# Mutating a minibinder against a sulfatase-modifying factor enzyme-like protein

The target was a sulfatase-modifying factor enzyme-like domain-containing protein from Geobacteraceae, or possibly one domain of it.

Target sequence: MIRLVYYALILCCTHLPTHAAASSTLQTIPAGCFLMGNTFEDAYHIERPAHEVCISSFSMSPFPVTRGEFGMFVAETGYRTDAEKDDGCNIFDGNNWKKDPAATWRSPGFLQEADHPVVCVSWNDAGAYANWLTRKNNRIYRLPTEAEWEYAARSGGKNERFAGGDDIDKVAWYAANSENRTHSVGKKQANGLGLYDMSGNVWQWSGDWYNNRYYRMSPRNDPSGPASGTKRIFRGGSWFYDQRGARTTYRDFATPGFSSSYLGFRLVSTMPDSSPPQ

Starting binder sequence: MLTEEEKEENAKDDAYDWIHDLFEKGIIEHPKVLKLMSEFEQLVVDEGINYLDVTVDDVEDFVEEKLK

The structures and binding changes described here all came from computation, and none was measured.

## Trial 1: D to E at position 13, F to G at 23, E to Q at 29, S to V at 38

Together, these four mutations were predicted to destabilize the complex severely. In the starting binder, D13 on helix 1 hydrogen-bonded to target H45 and N212 and formed a salt bridge with R216. Binder F23 lay against target F258, loop residue E29 met target W97, and S38 on helix 2 only grazed the surface.

The mutant could not be placed reliably. Glycine removes an aromatic contact and tends to weaken helices, but no single mutation could be blamed.

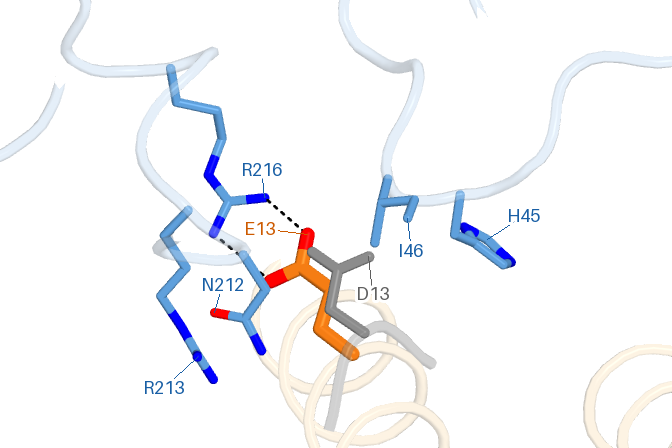
D to E at position 13, with the old side chain in gray, the new one in orange, and target H45, I46, N212, R213 and R216 in blue. Each close-up shows one of several predicted models, with close polar atoms joined by dashes; the text goes by what most predictions agree on, which may be fewer bonds.

## Trial 2: E to I at position 24

The calculation favored isoleucine at position 24, making this the best design so far. The glutamate, on helix 1, had rested against target K231 and A254 and formed a salt bridge with the lysine. Isoleucine gave up the bridge and kept the A254 contact. A nonpolar side chain probably suited the alanine's methyl group and cost less to take out of water.

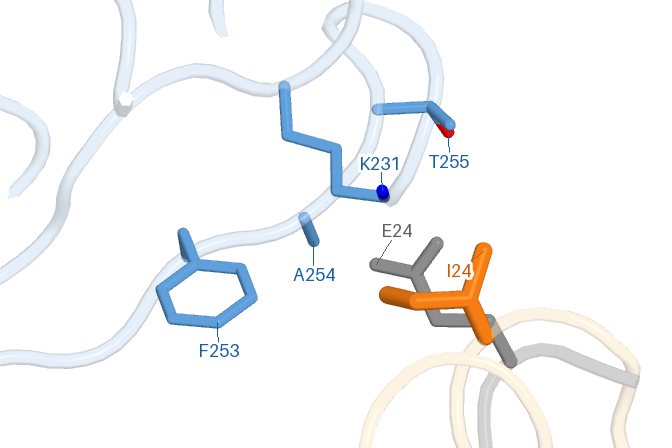
E to I at position 24, beside target K231, F253, A254 and T255.

## Trial 3: H to L at position 20

With leucine at position 20, the design was predicted to bind far worse. Binder H20, on helix 1, had hydrogen-bonded to target D252 and the backbone of F253, while also packing against F253. No dependable pose emerged for the mutant, plausibly because a leucine side chain can fill space but cannot satisfy those polar partners.

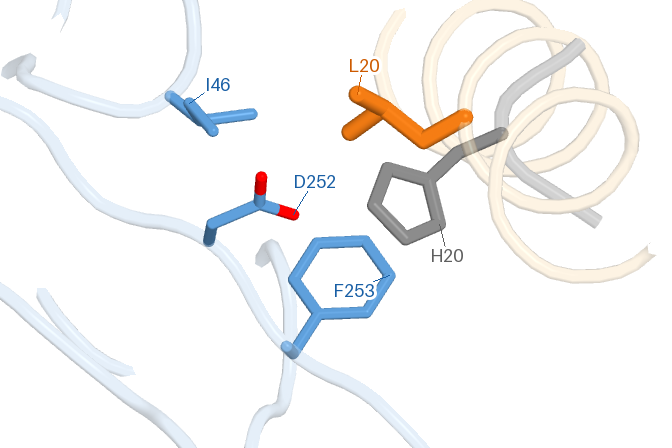
H to L at position 20, with target I46, D252 and F253.

## Trial 4: Y to R at position 16

Arginine at position 16 was strongly disfavored by the calculation. The tyrosine, on helix 1, had covered target I46 and F253, whereas arginine leaned on target H45. Elsewhere, binder N10 gained a backbone hydrogen bond to target R213, and binder H30 lost its packing against target D252. Bringing a charge near a hydrophobic patch may have been the main cost.

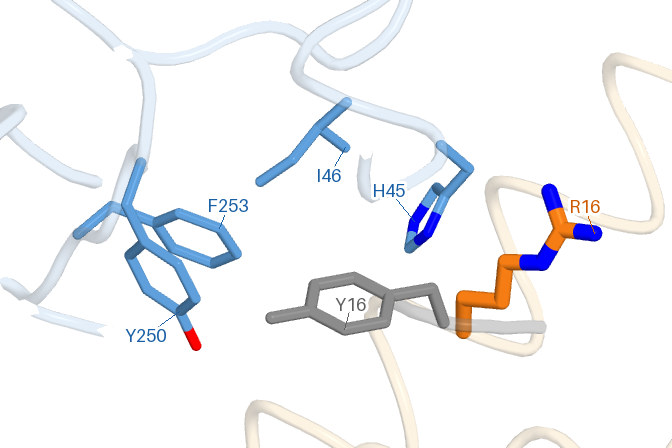
Y to R at position 16, near target H45, I46, Y250 and F253.

## Trial 5: Y to L at position 16

Leucine at the same position left predicted binding about unchanged and was not kept. Like arginine, it traded target I46 and F253 for H45. Binder D17 and M37 also picked up contacts with target H45, while binder D13 lost its backbone hydrogen bond to target N212. Losing the ring was therefore tolerable, which suggested that arginine had suffered for its charge or length.

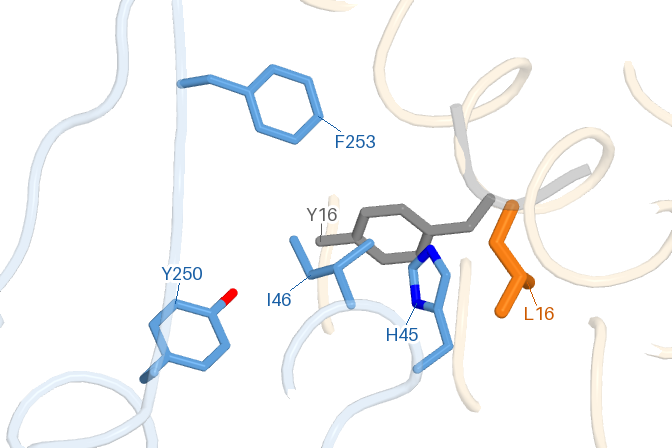
Y to L at position 16, near target H45, I46, Y250 and F253.

## Trial 6: Y to F at position 16, H to W at 20, E to Y at 29, H to M at 30

This set was predicted to destabilize the complex greatly, and it gave no trustworthy pose. Binder H30, on helix 2, had sat among target W203, F234 and Y241 and, like binder H20, hydrogen-bonded to target D252. Replacing both histidines may have left that aspartate unsatisfied. However, binder Y16 and E29 had also touched the target, so the effects could not be separated.

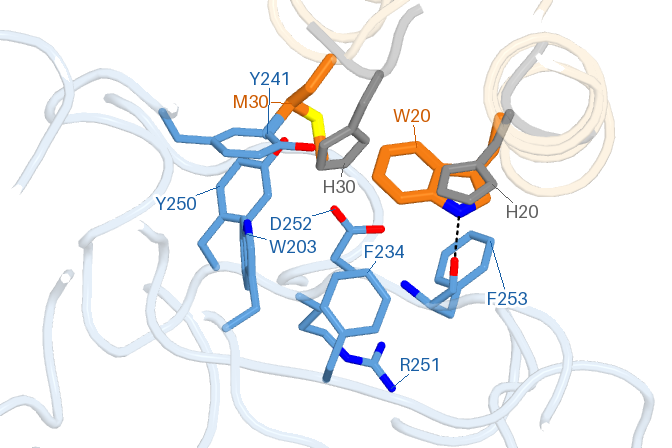
H to M at position 30 and H to W at position 20, with target residues including W203, F234, Y241, D252 and F253.

## Trial 7: P to E at position 31

Glutamate at position 31 was predicted to stabilize the complex substantially, and it joined I24 in the best design so far. Old and new side chains both lay against target F240, so the contacts did not explain the gain. One possibility was that helix 2 settled better without proline constraining its backbone.

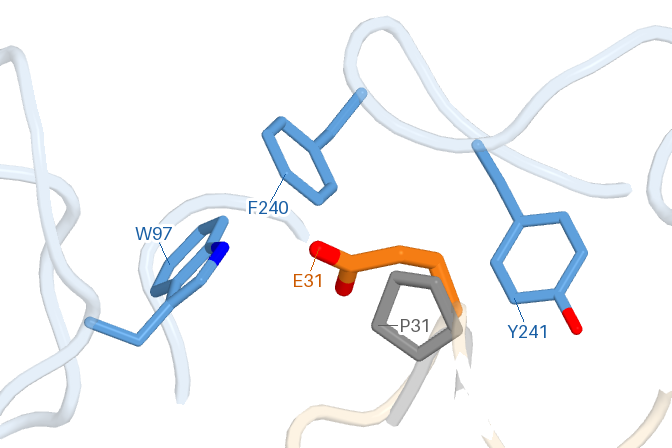
P to E at position 31, alongside target W97, F240 and Y241.

## Trial 8: N to Y at position 10, Y to F at 16, E to P at 31, V to I at 54

The design carrying these four mutations was predicted to bind much worse. On helix 1, Y10 packed against target R213 and R216 but lacked the asparagine's hydrogen bond to R216. Binder F16 still covered target I46 and F253, and loop position 54 made no lasting target contact either way.

Binder P31 touched target F240 and Y241, yet it reversed the mutation favored in trial 7. That made proline a likely contributor, without clearing the other changes.

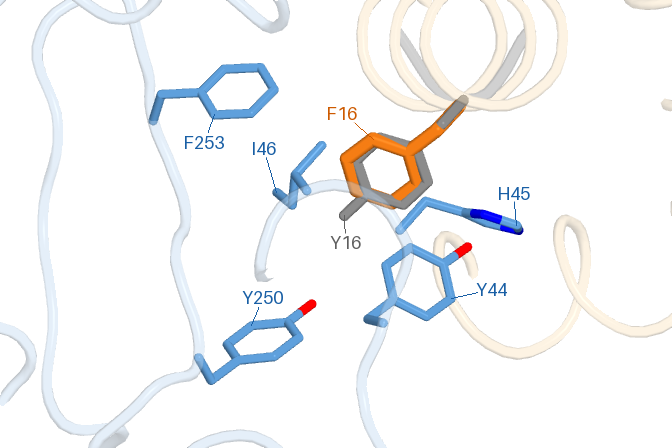
Y to F at position 16, with target Y44, H45, I46, Y250 and F253.

## Trial 9: K to L at position 35

The calculation was essentially indifferent to leucine at position 35, and the best design so far kept its lysine. Neither side chain at this helix 2 site engaged the target consistently, which fitted the lack of change.

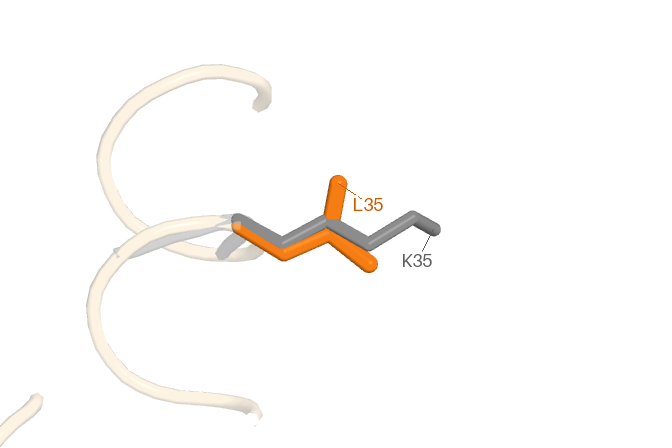
K to L at position 35, with no target residue near enough to draw.

## Trial 10: D to L at position 13, H to Q at 30, E to S at 31, K to L at 35

This combination was predicted to bind better, and all four mutations were carried forward alongside I24. Binder L13 gave up the aspartate's hydrogen bonds and salt bridge and instead nestled against target H45, I46 and N212. Nearby, binder E9 and K12 gained contacts with target H45 as binder Y16 lost its own, and binder N10 gained a hydrogen bond to target R213.

On helix 2, Q30 preserved the histidine's hydrogen bonds to target D252 and Y262, S31 only brushed target F240 and Y241, and L35 still had no steady partner. Nonpolar packing at position 13 was a plausible source of the gain, but only L35 had been tested alone, with no clear effect.

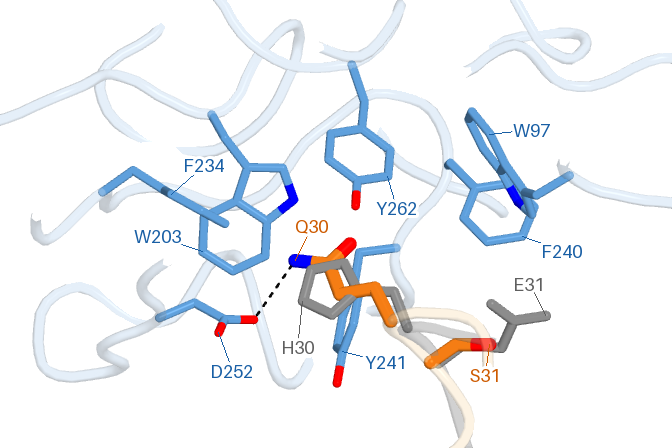
H to Q at position 30 and E to S at position 31, with target residues including W203, F240, Y241, D252 and Y262.

## Trial 11: H to R at position 20

Arginine at position 20 was predicted to destabilize the complex sharply. The binder adopted a different pose, in which R20 had no persistent contact to replace the histidine's hold on target D252 and F253. Although arginine can pair with aspartate, it was probably too long to reproduce that geometry.

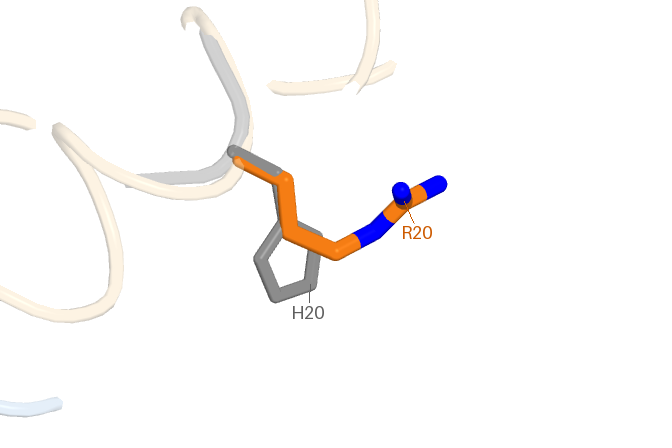
H to R at position 20, with the old binder laid onto the new pose and no target residue close enough to draw.

## Trial 12: E to Q at position 9, F to M at 23, S to F at 31, L to V at 34

The calculation heavily disfavored this group. On helix 1, Q9 lost the salt bridge to target R48, and M23 lost the contact with target F258. On helix 2, F31 gained packing against target Y241, but V34 reached only target Y44, where leucine had also reached R244 and Y250. Binder E29 and Q30 also slipped off target W97 and W203, respectively. These scattered losses may have added up, though their shares were unknown.

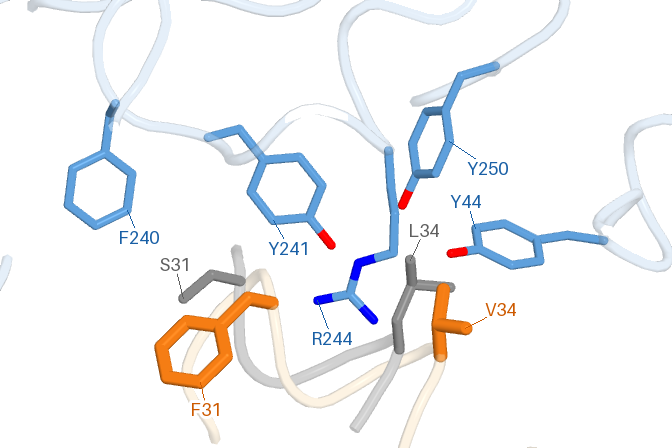
L to V at position 34 and S to F at position 31, with target Y44, F240, Y241, R244 and Y250.

## Trial 13: H to N at position 20

With asparagine at position 20, the design was predicted to bind far worse. The pose changed, and N20 kept none of the histidine's contacts with target D252 and F253. Asparagine can hydrogen-bond but is shorter and has no ring. Taken with leucine and arginine, this suggested that the site needed histidine's shape and polar atoms together.

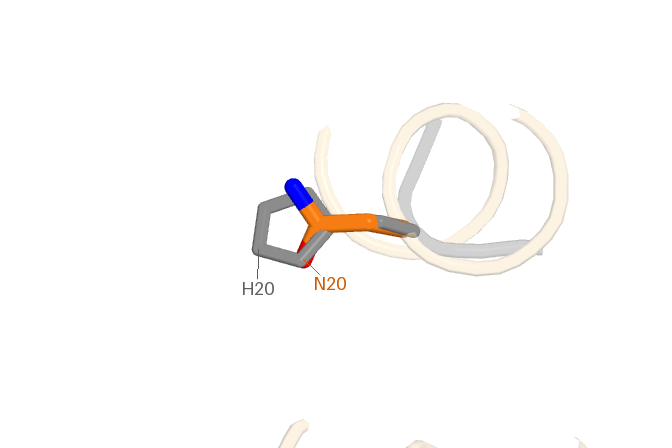
H to N at position 20, with the old binder superimposed on the new pose and no target residue within drawing distance.

## Trial 14: D to L at position 14

Leucine at position 14 was disfavored by the calculation. The aspartate, on helix 1, had hydrogen-bonded to target N212 and formed a salt bridge with R213. Leucine scarcely reached N212, and binder N10 lost its hydrogen bond to target R213. Unlike at position 13, leucine apparently found no packing to repay the lost polar contacts.

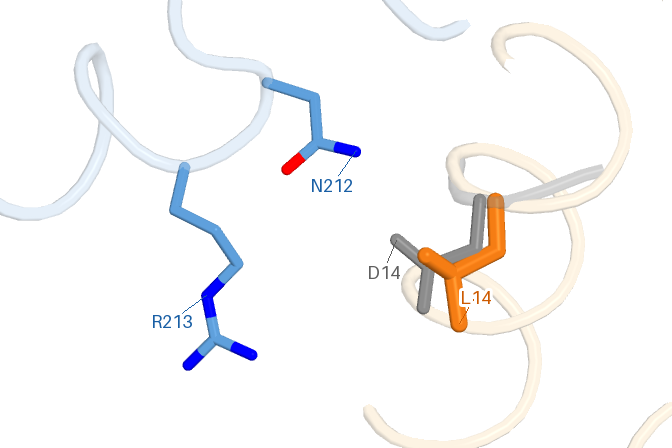
D to L at position 14, next to target N212 and R213.

## The final design

The best design overall came from trial 10 and was predicted to bind far better than the start, with a confidently modelled interface. It carried D to L at position 13, E to I at 24, H to Q at 30, P to S at 31 and K to L at 35.

Final sequence: MLTEEEKEENAKLDAYDWIHDLFIKGIIEQSKVLLLMSEFEQLVVDEGINYLDVTVDDVEDFVEEKLK

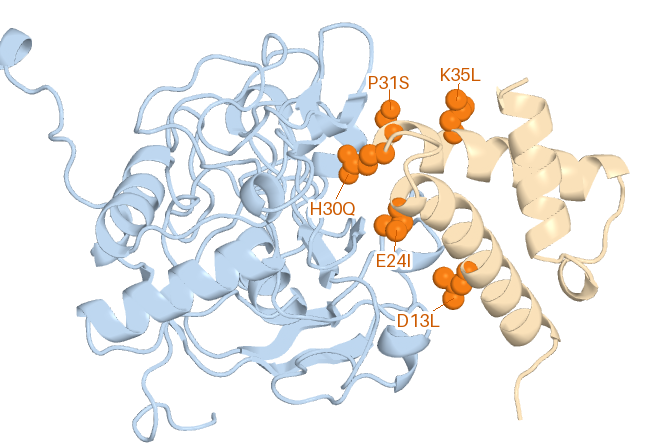
The whole final complex, with the target in pale blue, the binder in pale orange and the side chains that differ from the start as orange spheres.

## What this target wants from a binder

The predictions favored hydrogen-bonding partners for target D252: histidine at binder position 20, and glutamine or histidine at 30, among the target's aromatic rings. They also favored aspartate at 14, facing target N212 and R213. Binder E9, D17 and D21 made further polar contacts with target R48, Y210 and K231, respectively, though none was tested alone.

Around these, the calculation preferred nonpolar packing, most clearly isoleucine at 24 against target A254. The best design also placed L13 by target I46, F23 on target F258 and L34 by target Y44 and Y250, positions varied only in groups. Position 16 accepted tyrosine or leucine, and position 35 mattered little.

The predictions argued against replacing binder H20, putting arginine at 16 or putting leucine at 14. They also disfavored proline at 31, where glutamate did much better and serine was part of a favored combination.